# Nanobody variants at a helical site of an AcrR family regulator

Target, an AcrR family transcriptional regulator from Herbiconiux: MPIQPIARVQNDVGAELRGIALQMFAENGYAGTSLQQIADAAGYSKSSVLYHFGSKESLFDAALRPAVEQLSLFLDSIVEKLMADDRRDGFVTEFIDLLLEHRLAAHIIINQGQTLSDIVVIDEARGLIDRIGESFMVGLPTPAQRIRLGVALAGAAYVMVASRPSVAEIEDVDEVREALIDVVTELITPLTR

Starting binder, a nanobody (VHH): QVQLVESGGGLVQAGGSLRLSCAASGFDLSKYASRWYRQAPGKEREWVAAIMSIGGKTYYADSVKGRFTISRDNAKNTVYLQMNSLKPEDTAVYYCNVFRPISFVIYYEYWGQGTQVTVSA

In silico complex, binder last:
């Protein structure tokens, strides 16, 4: 039976399919997920899924694309703040909110990326991760500063995405969000002095 | 022989323009992020501009934003700094720097010898 939102006034099958696919790719892996399984979970035929996306790889790309684009924007923002000696907590909040909003995509990229290197969106995401090293070198002159920022951001990411992939809800998400912001801010405070 | 050689410095009147070049030899510049720094007499060396190896994104210090442009020509293995609307405060020795990180603490890095830019009032 297809999923029909009560308040839907436009037919956005594509958005529904992207959301369900993202959950299934995170839980079952790319190789462990078929277009038929996605269609069944969404309440559509496989032919309908193929009509909207053409392939599993295209649907996978569409599901990850928003996260990859927001990561790119975040990296641009962090370099400018580091180079301008910007000490505002804004980029910390932005990073934590990026992780929270895109947790499933981040889980896929971090935990499946090595085995999926031939997929375009994964290659792009890995290229952005390589940019993190360059970004730190552009903005932070000492190894100690780079390590401190690296530990802060990688630690936050690990907490959010290293466990089993799940659609399971984050317990008390507002408390978790505030704690992550506080810890990351504390770790990067010496960069501003 | 790994080498970075800056050129294009000189004396210019305020409001004028100069283009600095940084020619790399002995390695493939396209694999490296590139930066320009400057050091005025009696001051600490300061960052001016950067261009990333991946994607070619550019960044500028606030003091030069809108006036200076960094660019790279991979075919010529050369990085440029176009400096417009020059001010006496831009007077400094300008250094080319390139780097490629392996980790947060291990990286390849090269510096040029510097080229003098003098902006007269």
């Amino acid at each position: 039976m297809p999923i029909q939102p009560i308040a839907r006034v436009q037919n956005d099958v594509g958005a529904e399919l992207r959301g369900i696919a993202l959950q299934m790719f995170a839980e079952n892996g790319y190789a462990g997920t078929s277009l038929q399984q996605i269609a069944d979970a969404a309440g559509y035929s496989k032919s309908s899924v193929l009509y909207h996306f053409g392939s599993k790889e295209s649907l996978f790309d569409a599901a990850l694309r928003p996260a990859v684009e927001q990561l790119s924007l975040f990296l641009d923002s962090i370099v400018e703040k580091l180079m301008a000696d910007d000490r505002r907590d804004g980029f910390v909040t932005e990073f934590i909110d990026l992780l929270l909003e895109h947790r499933l995509a981040a889980h896929i990229i971090i935990n499946q990326g090595q085995t999926l290197s031939d997929i375009v969106v994964i290659d792009e995401a890995r290229g952005l991760i390589d940019r993190i090293g360059e970004s730190f070198m552009v903005g932070l002159p000492t190894p100690a500063q780079r390590i401190r920022l690296g530990v802060a951001l990688a630690g936050a990411a690990y907490v959010m995405v290293a466990s089993r992939p799940s659609v399971a809800e984050i317990e008390d998400v507002d408390e978790v969000r505030e704690a992550l912001i506080d810890v990351v801010t504390e770790l990067i405070t010496p960069l501003t002095r | 022989q790994v080498q970075l050689v800056e050129s294009g410095g000189g004396l210019v009147q305020a409001g004028g323009s100069l283009r600095l070049s940084c020619a790399a030899s002995g390695f493939d510049l396209s694999k490296y992020a590139s930066r320009w720094y400057r050091q005025a007499p009696g001051k600490e060396r300061e960052w001016v501009a950067a261009i990333m190896s991946i994607g070619g994104k550019t960044y500028y210090a606030d003091s030069v934003k809108g006036r200076f442009t960094i660019s790279r020509d991979n075919a010529k293995n050369t990085v440029y700094l176009q400096m417009n609307s020059l001010k006496p405060e831009d007077t400094a020795v300008y250094y080319c720097n390139v780097f490629r990180p392996i980790s947060f603490v291990i990286y390849y890095e090269y510096w040029g010898q510097g080229t003098q830019v003098t902006v007269s009032a």

The site is largely helical. At its centre lies the target stretch from D130 to V138, which mixes the charged R131 and E134 with the hydrophobic M137 and V138. The nanobody's CDR2 spans this stretch and a second helix carrying V79, while CDR3 extends past M137 toward I147 and G150. Residues are numbered sequentially along each chain, not by an antibody scheme.

All structures and effects reported here come from computational prediction, not measurement. Each variant is compared with the parent sequence, meaning the best design up to that point.

## The loops around target E134

The first variant combines M52K in CDR2 with P101S in CDR3. In the parent sequence, M52 lies against target E134 and S135, and P101 against G133, E134 and M137. The variant's predicted grip on the target is looser than before. Its position on the target is too uncertain to assign contacts. Both changes replace a nonpolar side chain with a polar one, which may be costly in a covered location, but their effects cannot be separated.

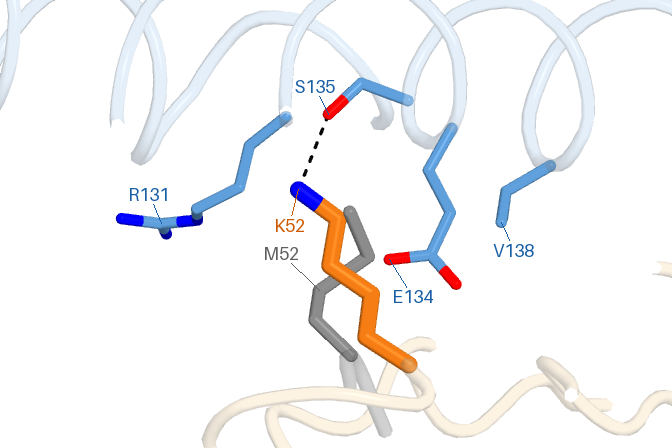
M52K beside target R131, E134, S135 and V138, with the old side chain in gray, the new one in orange and the target's residues in blue. These views use one predicted model apiece and draw its polar contacts as dashes; only those that persist from model to model count as bonds in the text.

The next change is S53Y in CDR2, where the serine hydrogen-bonds to target E134 through both its backbone and its side chain. If the binder undergoes S53Y, its complex with the target is predicted to form less readily. No reliable binding geometry emerges. Tyrosine retains a hydroxyl but holds it much farther from the backbone, so it probably cannot reproduce serine's short link to the carboxylate.

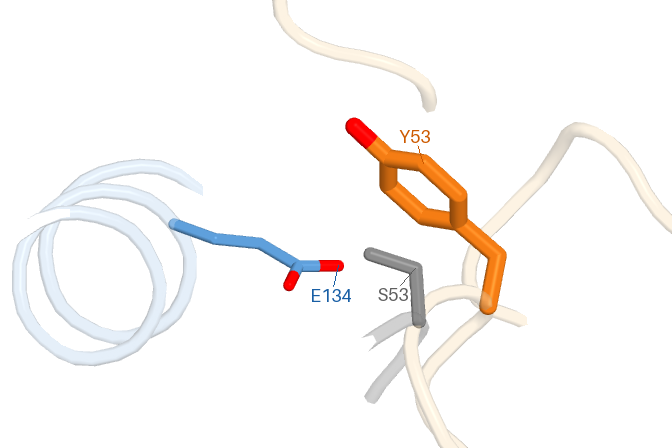
S53Y and target E134.

Y59A in CDR2 is paired with F99P in CDR3. Y59 forms hydrogen bonds with target D76 and R131 and rests on V79 and E80, while F99 covers E134, M137 and V138. Together, these changes are expected to lower affinity for the target. The model cannot place this variant with confidence. Two aromatic rings are removed and proline constrains the CDR3 backbone, so either change could be responsible.

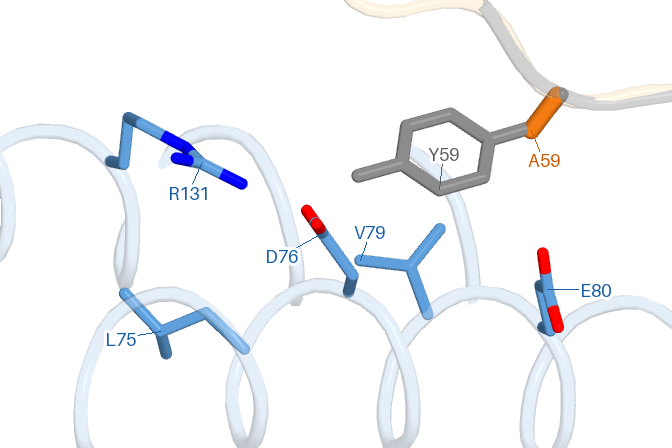
Y59A with target L75, D76, V79, E80 and R131, the variant laid onto the earlier design's pose.

A33R alters a CDR1 alanine that sits against target E134. With this change, the binder is predicted to hold the target more loosely, and the arrangement of the complex is unresolved. Arginine could in principle pair with the glutamate, but a position where a methyl group already reaches the target may have no room for it.

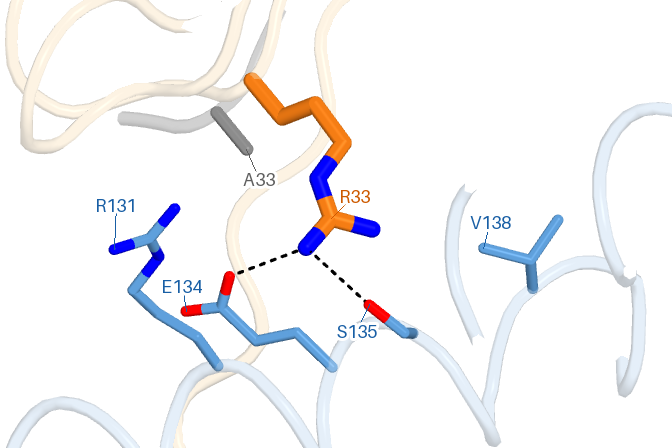
A33R among target R131, E134, S135 and V138.

## CDR3 over target M137 and the CDR2 polar contacts

F99L and Y107H are introduced together in CDR3. F99 contacts target E134, M137 and V138, and Y107 also leans on M137. According to the structural model, the pair leaves binding to the target about the same. The variant has no dependable pose, however, so this is weak evidence that the smaller side chains do the same work. The parent sequence is retained.

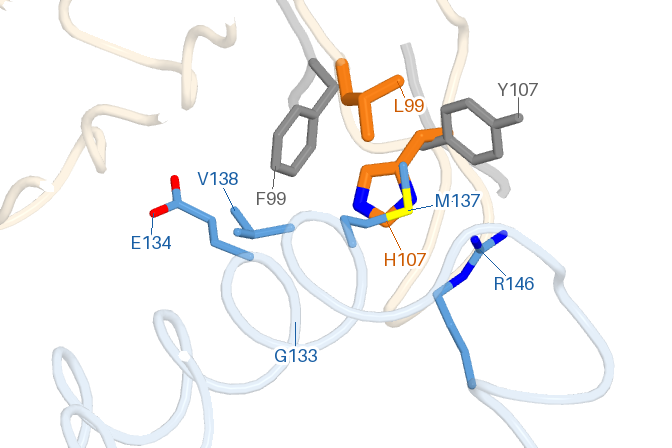
F99L and Y107H with target G133, E134, M137, V138 and R146, the variant laid onto the earlier design's pose.

S53V and Y59K both fall in CDR2, at the serine bonded to target E134 and the tyrosine bonded to D76 and R131. This variant's computed grip is looser than the parent's, and its contacts cannot be established. Valine lacks the hydroxyl that serine offers E134, and lysine gives up the ring that lies on V79. Either loss is a plausible cause.

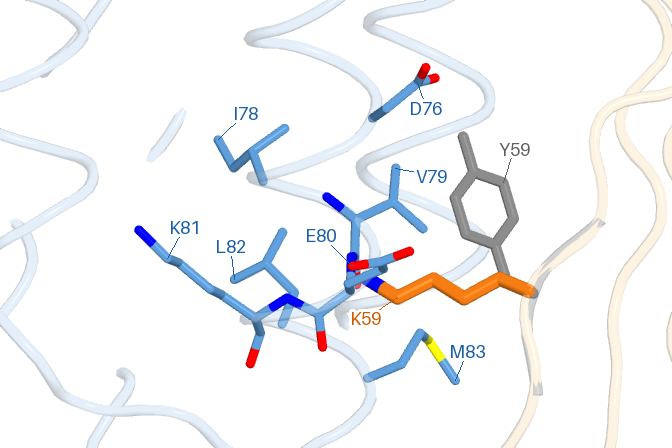
Y59K with target D76, I78, V79, E80, K81, L82 and M83, the variant laid onto the earlier design's pose.

Another variant joins S53Y, at the hydrogen-bonding partner of target E134, with V105Y, at a CDR3 valine touching I147. With both changes, the complex is predicted to form less readily. The binder's placement again remains uncertain. S53Y is already unfavorable alone, so the result says little about tyrosine at position 105.

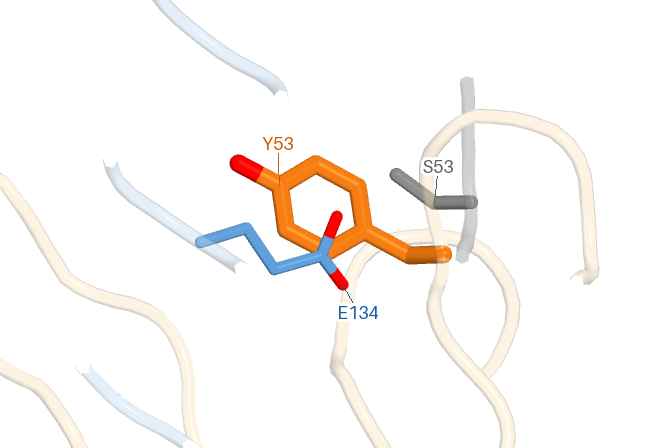
S53Y, from the variant that also carries V105Y, with target E134.

Y107W enlarges the CDR3 aromatic residue that rests on target M137. This change in the binder is expected to raise affinity for the target. The tryptophan lies against P143 and R146, while binder F99 gains contact with R146 and F104 with M137. The broader ring probably helps here by covering the proline and the long arginine side chain, even though binder R35 now comes close to the like charge of R146. Y107W is carried forward into the parent sequence.

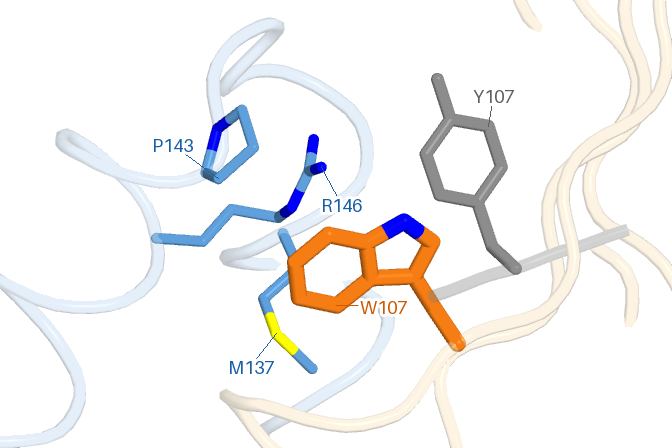
Y107W with target M137, P143 and R146.

## CDR1 and the nonpolar loop positions

A33R is tested again on the W107 background, where the alanine only grazes target E134 and V138. According to the structural model, it greatly decreases binding. No trustworthy complex is obtained. The agreement between the two backgrounds suggests that light contact at position 33 does not mean there is space for a long, charged side chain.

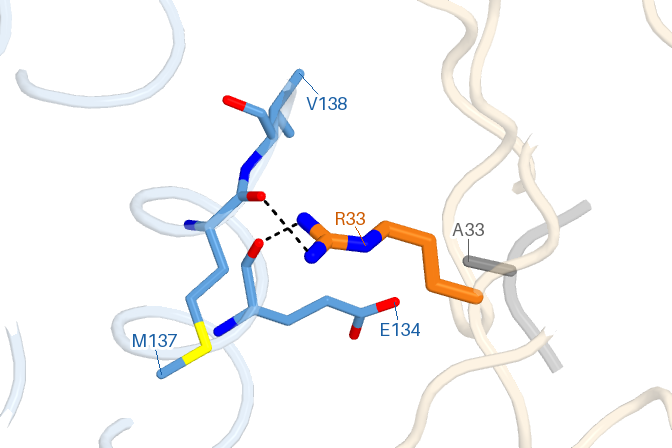
A33R with target E134, M137 and V138.

F104L changes the CDR3 phenylalanine that contacts target M137 and G150. The F104L variant's modelled grip is looser than before, and where the leucine would sit is unclear. Glycine has no side chain and leaves a hollow on a helix surface, which a broad, flat ring may fill better than a branched leucine.

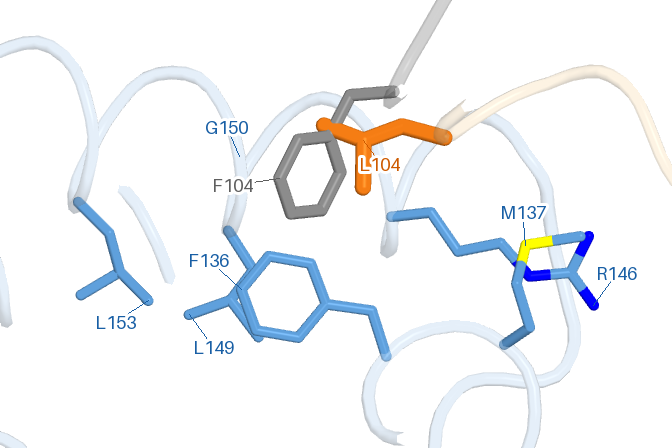
F104L with target F136, M137, R146, L149, G150 and L153.

I54F replaces a CDR2 isoleucine that touches target R131. With this change, the complex is predicted to form far more readily. The phenylalanine keeps the R131 contact and also reaches L75, V79 and E134. Nearby, binder Y59 gains a hydrogen bond to the backbone of V79 and a contact with L82. The ring appears to bridge two helices, joining hydrophobic side chains on one to the aliphatic stems of charged residues on the other. I54F joins Y107W in the parent sequence.

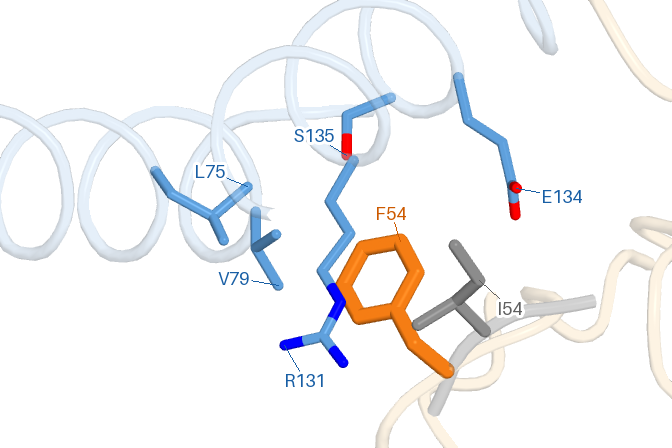
I54F with target L75, V79, R131, E134 and S135.

F99R alters the CDR3 ring that now lies against target M137, V138 and R146. The change is expected to lower affinity sharply, and the model yields no clear binding arrangement. A positive charge would sit on a mostly nonpolar patch next to target R146, which already has binder R35 nearby. Charge is a likelier cause than loss of the ring alone, since the earlier variant containing F99L shows no comparable predicted drop.

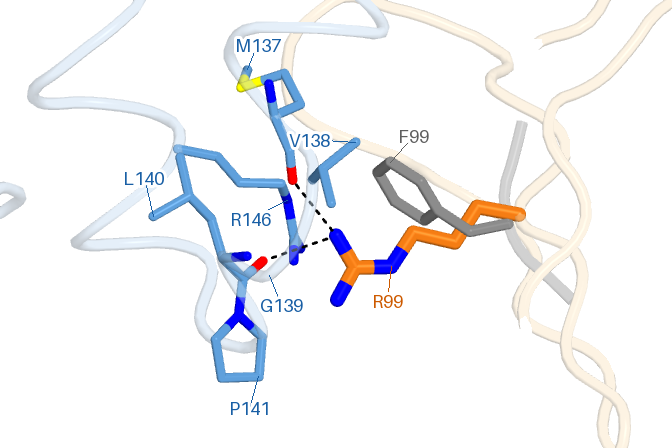
F99R with target M137, V138, G139, L140, P141 and R146.

## The CDR3 turn and the flanking contacts

P101A and S103G are made together in CDR3. P101 rests on target E134 and M137, and S103 only brushes M137. This variant is predicted to bind the target more tightly. A101 contacts G133, E134 and M137, and the backbone of G103 forms a hydrogen bond with D130. Binder F104 leaves M137 for the hydrophobic F95, I129 and I132, while binder W47 loses contact with M83 and F99 with V138.

Removing a proline and adding a glycine probably frees the loop to seat F104 among those hydrophobic residues. Neither change is tested alone, so the gain belongs to the pair, and both are carried forward.

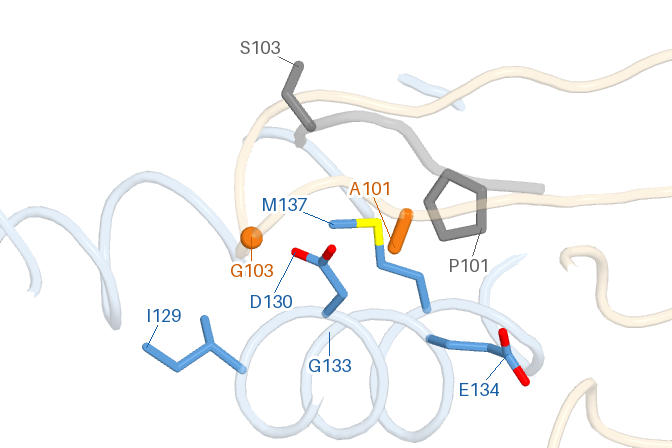
P101A and S103G with target I129, D130, G133, E134 and M137.

M52L changes the CDR2 methionine lying across target E134, S135 and V138. According to the structural model, binding is essentially unaffected. Leucine keeps the contacts with E134 and V138 but not S135, and binder A101 no longer touches M137. A nonpolar side chain of similar size appears sufficient here. The parent sequence keeps M52.

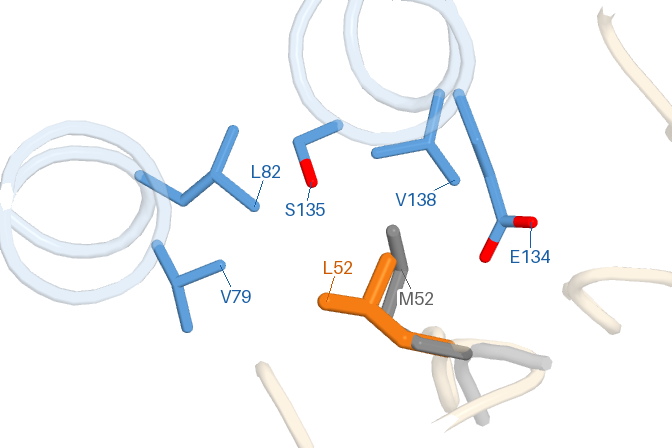
M52L with target V79, L82, E134, S135 and V138.

W107Y restores the original CDR3 tyrosine in place of a tryptophan that now contacts target M137, P143, R146 and I147. The variant's predicted grip is about as tight as before. Tyrosine retains M137 and R146, binder F99 shifts from R146 toward E134 and V138, and A101 loses M137. Binder R35 is also no longer close to R146, which may offset the smaller ring. The earlier advantage of tryptophan thus seems to depend on the rest of the sequence. W107 stays in the parent sequence.

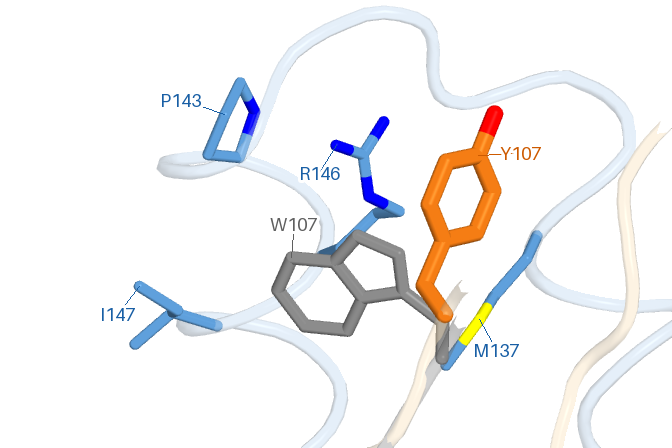
W107Y with target M137, P143, R146 and I147.

## The resulting interface

The best design carries I54F, P101A, S103G and Y107W. It is predicted to bind far better than the starting nanobody, and its interface is modelled with confidence.

Final sequence: QVQLVESGGGLVQAGGSLRLSCAASGFDLSKYASRWYRQAPGKEREWVAAIMSFGGKTYYADSVKGRFTISRDNAKNTVYLQMNSLKPEDTAVYYCNVFRAIGFVIWYEYWGQGTQVTVSA

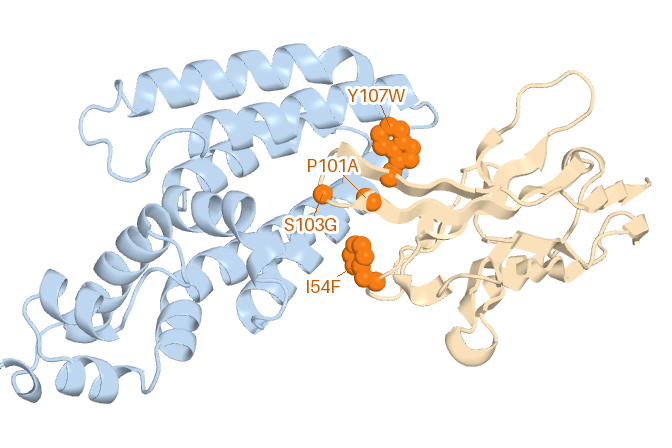
The whole final complex, with the target in pale blue, the binder in pale orange and the side chains that differ from the start as orange spheres.

The predictions favor a binder that surrounds target E134 with compact or nonpolar residues and places aromatic rings on either side. Serine at binder position 53 supplies hydrogen bonds to E134, alanine suits position 33, and methionine or leucine serves at 52. Phenylalanine at 54, the clearest single gain, links L75 and V79 to R131 and E134. Y59 extends this surface to L82 and M83, although it is never changed in isolation.

In CDR3, the predictions favor A101 and G103 as a pair, with a backbone hydrogen bond to target D130 and with F104 seated against F95, I129, I132, G133 and L153. Position 99 suits a nonpolar side chain over M137, and position 107 accepts tryptophan or tyrosine in the final background. Binder E109 adds a salt bridge to R146, whose contribution is untested.

The predictions argue against arginine at 33 or 99, tyrosine at 53 and leucine at 104. Although the site presents acidic residues, every variant that adds a positive charge is predicted to bind less well.